Designing a minibinder against the FMN reductase NtaB

This site on NtaB, an NADH-dependent FMN reductase from Alphaproteobacteria, mixes flexible, positively charged arginines with aromatic rings and exposed backbone. A binder has to cover the nonpolar patches while satisfying the polar groups beside them. All structures and binding effects here come from computation, not measurement.

Target: MSEQAQIFDPAEADPRSFRDALGKFATGVTVITCMTPTGPIGITANSFASLSLTPPLVLWSPAKRSSRYPFYVAADYFAIHVLGAGQAALSSGFARSGDAFGAIDWRESAHRTPLIEGCLSRFECRNIAQHDGGDHTVVIGQVIEVETRDGAPLIFSAGQFGTFDG

Starting binder: KVYIVYSTETYNRIFRYLYDTFGYNPSGESTYGRHLEDEDVLALFDVFDRAYERTGSVDRALEAIKRYARRKFGVR

Folding the sequences together gives this model.
Amino acid sequence: MSEQAQIFDPAEADPRSFRDALGKFATGVTVITCMTPTGPIGITANSFASLSLTPPLVLWSPAKRSSRYPFYVAADYFAIHVLGAGQAALSSGFARSGDAFGAIDWRESAHRTPLIEGCLSRFECRNIAQHDGGDHTVVIGQVIEVETRDGAPLIFSAGQFGTFDG
Amino acid sequence: KVYIVYSTETYNRIFRYLYDTFGYNPSGESTYGRHLEDEDVLALFDVFDRAYERTGSVDRALEAIKRYARRKFGVR
């Protein structure tokens, strides 16, 4: 085990070095859905964070280069689904394609938001603000409905899915 | 759409390779200023699925995506 730290300016180092440093932060995994003119889409993401309790606000950050990006910025509503430990296949499906709804249980909300059933937590949101974040946009959602259940979360760290047995 | 469902262990092997090679994470980002476009990610998984359907072997399917990635992106 190396005991020496690596110190670098991310603007001057190999870009992989900064990404590797970011990867030390383990996250949960989400699938985020919205409706488009041609049907529902989803995207796997690990940029979800809480923001405010009063009002109830959350955020996530779609990449501007993603072909799915324009739909999330334009959508009035979206849903964030926190994945449970047994849902690696759901994560993989929406990482590979926005159209991975074929074999899953989902429905439309009153606002036409695609809602996936069976996730650990689900936050239906109104899209209330977008802020420039460089090569990403920070999307702020006001949470208008929550569904939640007991279970262990799906965790992602450095290319590996795992769980936390709390 | 309907995709082949693998075990978590198999997904870990796929995602470990993608992470080690591209710095890939669930949001679809990559390193070195080379971003995997959504179509590239889809293609990598399609190559894996097709090789798995032909061989029944996760090992051979992983070899297939490594060969594809070497050809298309010049990676290891």

The 76-residue binder lays its first helix along target S92 and A158 to F161. A long loop passes target R19 and N46, and the second helix faces target R96. The starting binder is the first working design.

1. Benchmarked against the working design, L42→K/D49→P ranks lower for predicted binding. Both edits sit in the second helix. K42 packs against target R96, which leucine only grazed, but P49 loses aspartate's salt bridge to it. Swapping a charge partner for a nearby positive charge probably hurts, and proline may strain the helix.

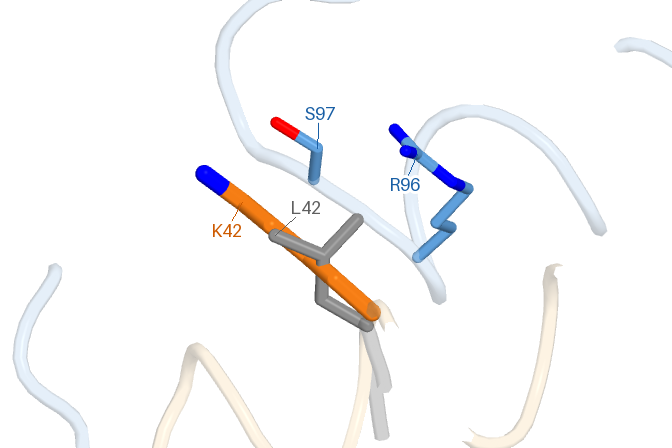
L42→K beside target R96 and S97, with the old side chain gray, the new one orange and the target blue. Dashes in these pictures mark polar contacts in a single prediction; the text counts only contacts that most of the models share.

2. With F15→V/Y24→D/F45→E applied, predicted binding is greatly reduced, and no reliable complex emerges. Binder F15 had rested on target S92, A95 and F161, F45 on target R96, and loop residue Y24 had brushed target A95. Removing three rings plausibly costs too much packing.

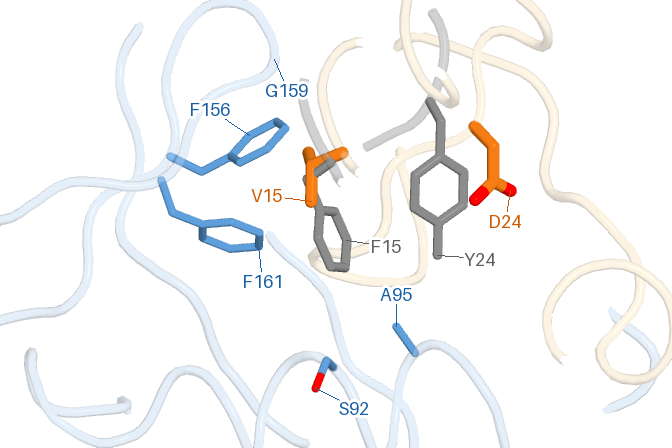
F15→V and Y24→D near target S92, A95 and F161.

3. Following D20→E/E29→H/T31→Y, the modelled complex is more stable. Binder E20, in the first helix, keeps the backbone hydrogen bond to target R16. In the loop, H29 packs against target N46 and S47, where glutamate made little contact, while Y31 gives up threonine's hold on target R16 and R19. Histidine is the likeliest contributor, though it is not tested alone. All three edits enter the working design.

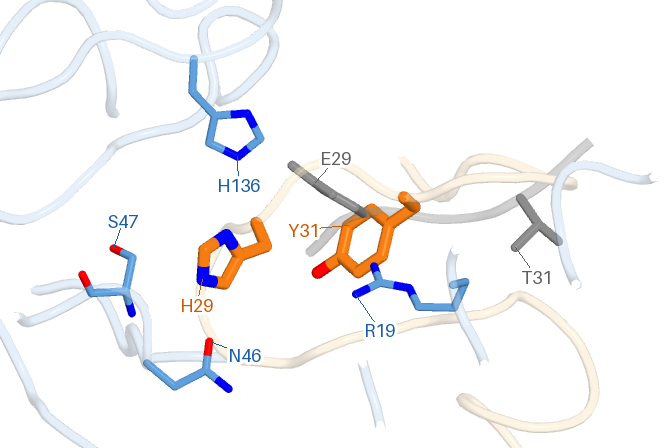
E29→H and T31→Y near target R19, N46, S47 and H136, with the old binder laid onto the new pose.

4. L42→Y/D49→T renders the binder far less potent in the prediction, with no trustworthy pose. Threonine cannot supply the charge that binder D49 offered target R96, and a bulky tyrosine may crowd the same area.

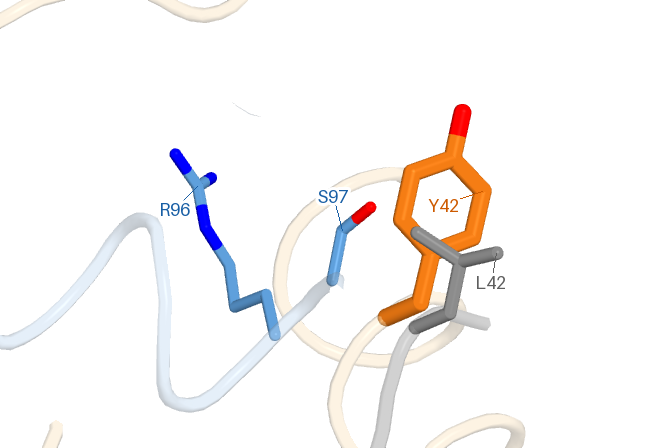
L42→Y beside target R96 and S97.

5. One would expect the E20→R/Y24→F mutant to bind about as tightly as the working design. Binder R20 loses the backbone hydrogen bond to target R16, and F24 skims target A95 just as tyrosine did. Neither that bond nor the hydroxyl seems essential. The edits are not kept.

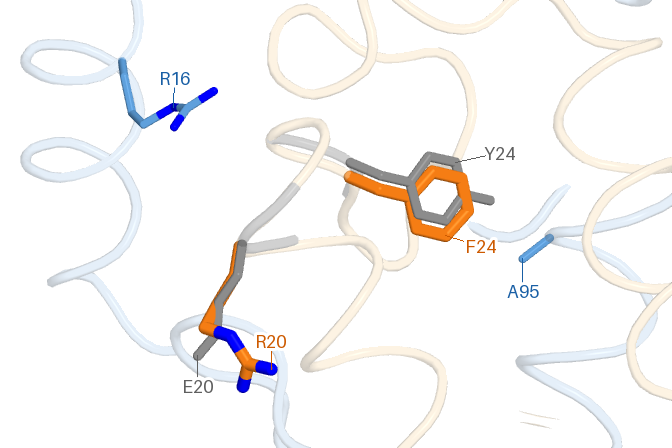
Y24→F and E20→R with target A95 and R16.

6. Against the working design, Y3→F/F15→D/F45→E ranks far lower for predicted binding and has no dependable pose. Binder Y3, near the N-terminus, had packed on target R96, S97 and A100. Its ring survives, so the likelier trouble is replacing two interface phenylalanines with acids, which are costly to shield from water.

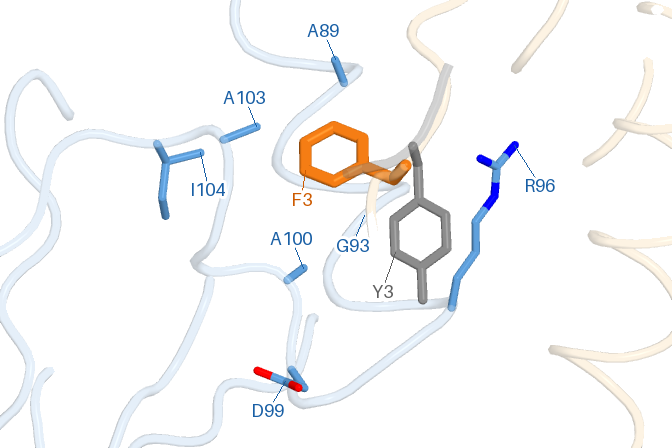
Y3→F among target G93, R96, D99 and A100.

7. With R16→Y/F45→E, computed binding falls sharply, and the binder finds no convincing placement. Binder R16, in the first helix, bonded to target G159 through its backbone, which tyrosine could also do. Suspicion falls on E45, shared with mutants 2 and 6: a charge opposite to target R96 may not replace a ring lying against it.

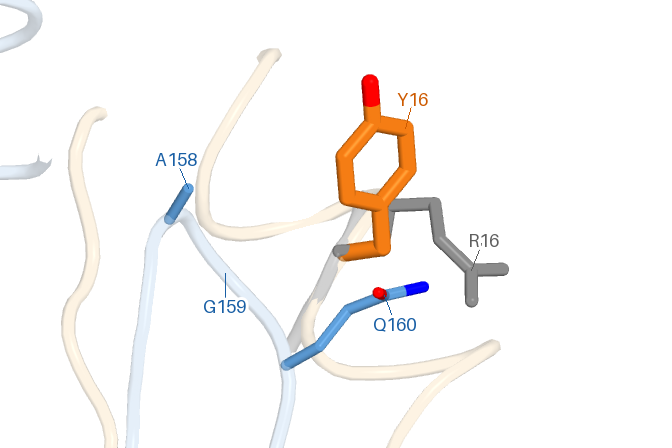
R16→Y beside target A158, G159 and Q160.

8. After R16→V/Y24→F, the modelled complex is about equally stable. Binder V16 keeps the backbone bond to target G159 and packs on target Q160, while F24 remains peripheral. The arginine side chain therefore looks dispensable. The working design is unchanged.

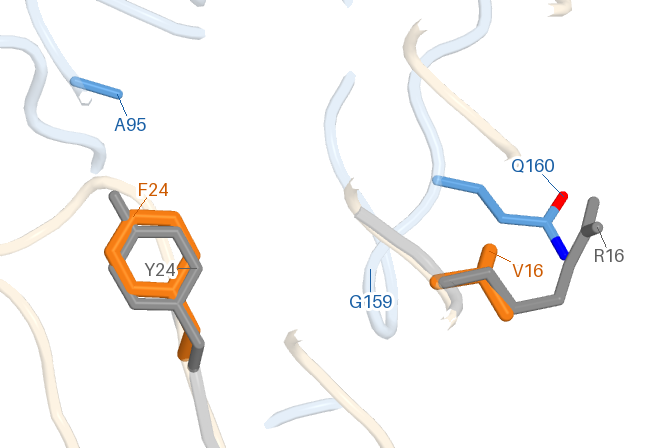
R16→V and Y24→F with target G159, Q160 and A95.

9. H29→E/Y31→T makes the binder less potent, as modelled. Binder E29 leaves target N46 and S47, instead touching target I43 and hydrogen bonding to the backbone of A63. Neither residue at 31 makes a steady contact. Since E20 remains, this reversal suggests that the loop edits contributed to mutant 3's gain.

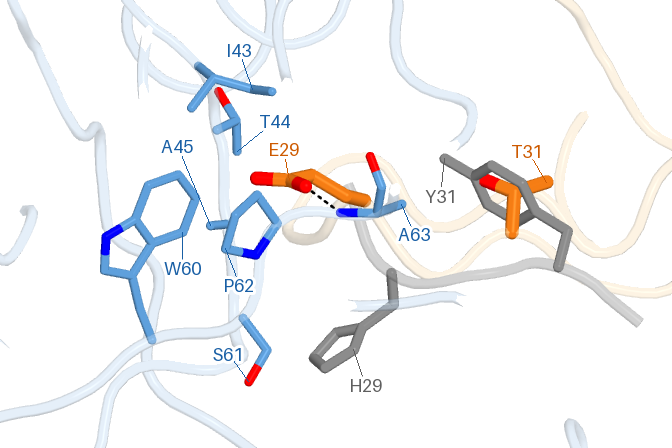
H29→E and Y31→T near target I43, T44, A45 and A63.

10. One would expect N12→H/Y32→F/E37→V to bind far more weakly, and its pose is unresolved. Binder N12, in the first helix, had hydrogen bonded to the backbone of target F161. In the loop, Y32 had packed on target R19 and E37 had formed a salt bridge with target R65. Valine cannot make that bridge, and histidine may miss asparagine's geometry.

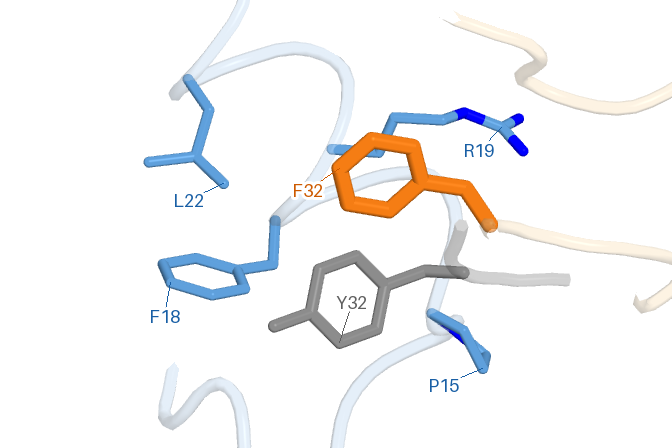
Y32→F near target P15, F18, R19 and L22.

11. Compared with the working design, Y19→R/E20→K/F45→G ranks lower for predicted binding. Binder R19, in the first helix, gains a salt bridge to target D20 and a bond to the backbone of target A158, but loses tyrosine's packing on target R19 and G159. K20 makes no lasting contact, and G45 holds target R96 only by a backbone bond. The new polar links apparently cannot repay the lost packing.

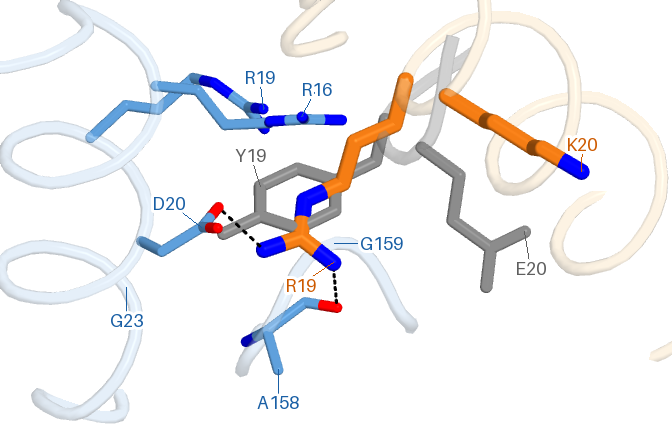
Y19→R and E20→K near target R16, R19, D20, A158 and G159.

12. With F15→Y/Y32→H applied, binding is presumably reduced. Binder Y15 retains its packing and adds a hydrogen bond to target S92, while H32 still touches target R19. Elsewhere, binder K1 loses a backbone bond to target D99, and T8 leaves target A88. The local contacts do not explain the decline.

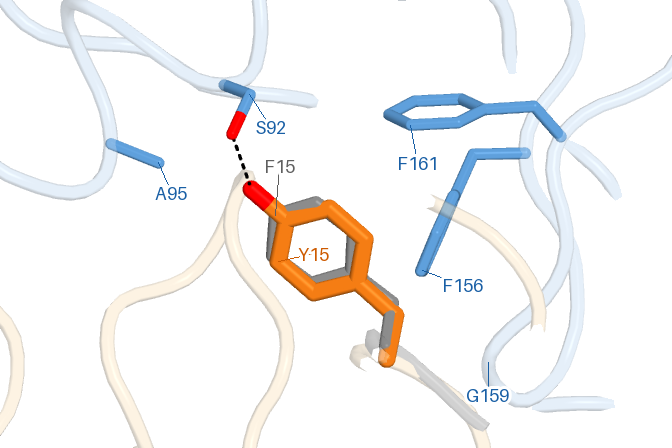
F15→Y beside target S92, A95 and F161.

13. Following Y19→W/N25→D, the complex is predicted to be more stable. Binder W19 keeps tyrosine's packing on target R19, A158 and G159 and extends it to target D20 and G23, though the hydrogen bond to D20 goes. In the loop, D25 forms a salt bridge with target R19, which asparagine only skimmed. A broader ring and a matched charge could both help, and both are carried forward.

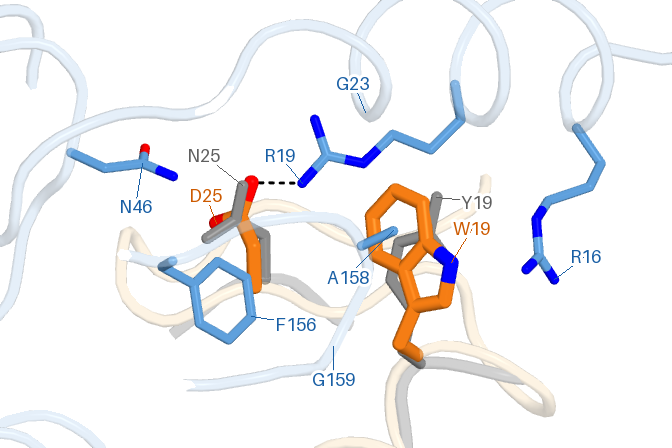
Y19→W and N25→D among target R19, G23, F156, A158 and G159.

14. E20→K/D49→I leaves the binder much less potent in the model, without a credible pose. Lysine adds positive charge near target R16, but binder R20 was tolerated in mutant 5. Losing the salt bridge from binder D49 to target R96 seems the likelier cause.

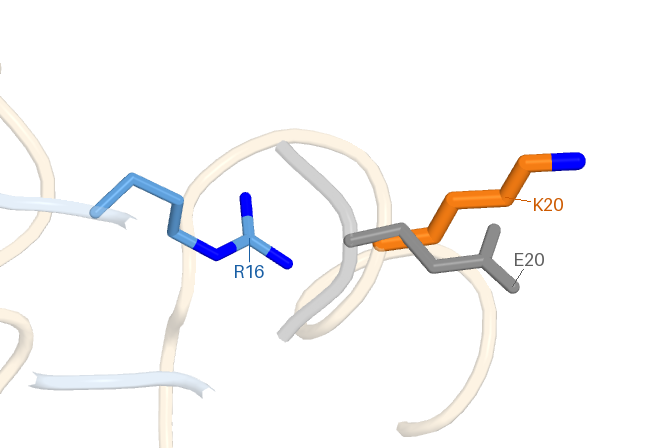
E20→K beside target R16.

15. One would expect F15→L/W19→Y to bind more weakly than the working design. Binder L15 still reaches target F161 but not S92. Y19 regains the hydrogen bond to target D20 yet no longer covers target R19 or G23. Smaller side chains appear to underfill this surface.

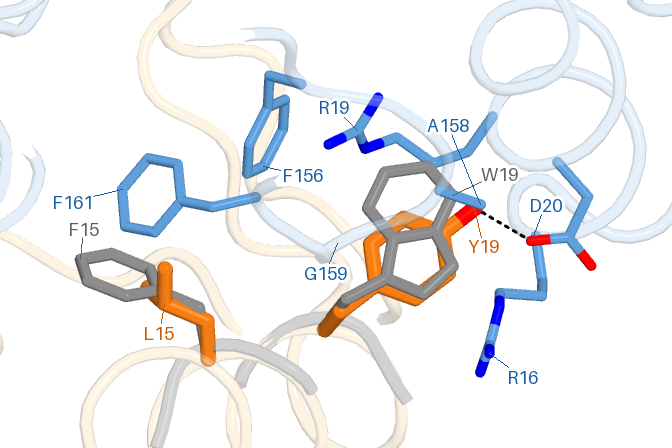
W19→Y and F15→L near target R19, D20, A158, G159 and F161.

16. Set against the working design, E20→R/Y31→I/F45→Y ranks far lower for predicted binding. Binder R20 keeps the backbone bond, I31 packs on target P15, R16 and R19, and Y45 adds a hydrogen bond to target S92 while staying on R96. Binder Y3 and S27 lose packing on target A100 and A45, respectively, but the contacts hardly account for so large a drop.

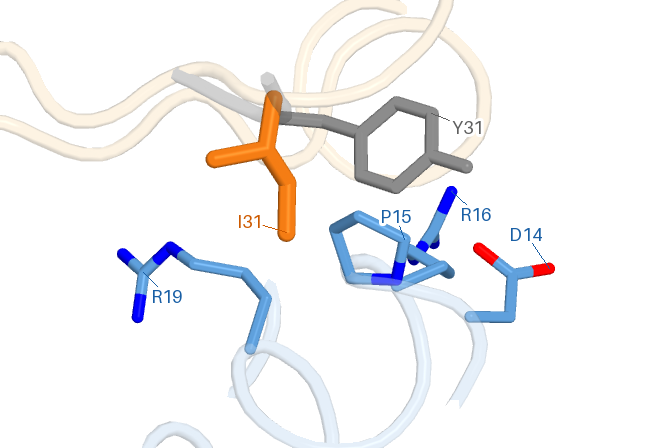
Y31→I near target P15, R16 and R19.

17. With P26→I/L42→E applied, predicted binding is enhanced. Binder P26 had touched target F156 and F161. Isoleucine keeps F156, leaves F161 and reaches target V29, T44 and N46, so its branched side chain may fill this spot better. E42 stays at the fringe of target R96 and S97, although its charge may suit the arginine. Both edits are kept.

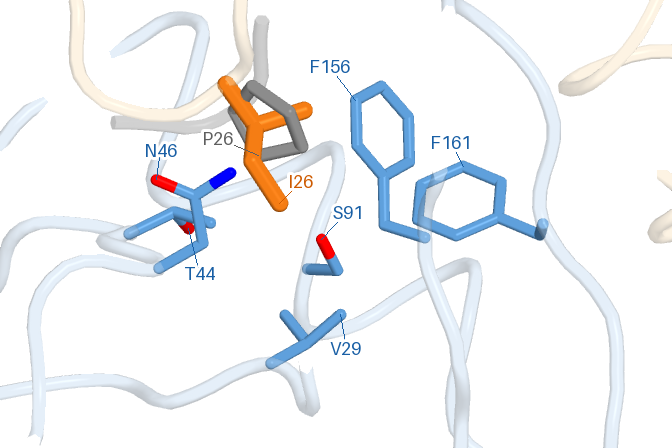
P26→I among target V29, T44, N46, F156 and F161.

Mutant 17 is the best design overall. It carries Y19→W/D20→E/N25→D/P26→I/E29→H/T31→Y/L42→E and is predicted to bind far better than the start, with a confidently modelled interface.

Final binder: KVYIVYSTETYNRIFRYLWETFGYDISGHSYYGRHLEDEDVEALFDVFDRAYERTGSVDRALEAIKRYARRKFGVR

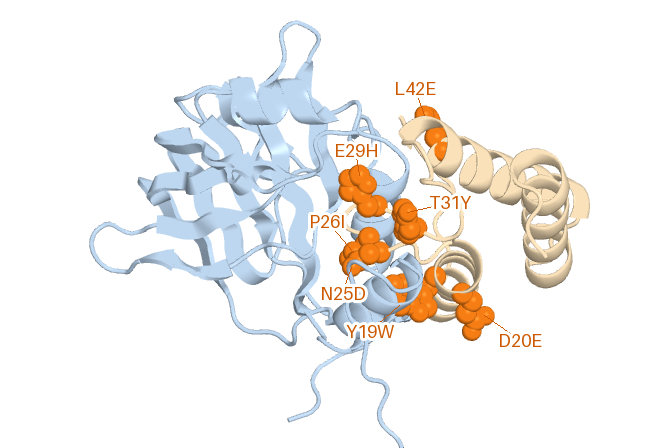
The final complex, with the target pale blue, the binder pale orange and side chains that differ from the start as orange spheres.

Because the edits came in groups, individual preferences remain inferences. The predictions favor large nonpolar side chains at the binder's main packing positions: F15 on target S92 and F161, W19 across target R19, A158 and G159, I26 on target V29 and F156, and F45 on target R96. They also favor acids facing target arginines, with D25 at R19, E37 at R65, and D46 and D49 at R96. Binder N12 and H29 appear worth keeping as polar contacts, while positions 16, 20 and 24 tolerate some change.

Avoid shrinking the packing residues or removing D49's charge. Be wary of trading phenylalanine for an acid or a tyrosine, since a new charge or hydrogen bond does not guarantee better predicted binding.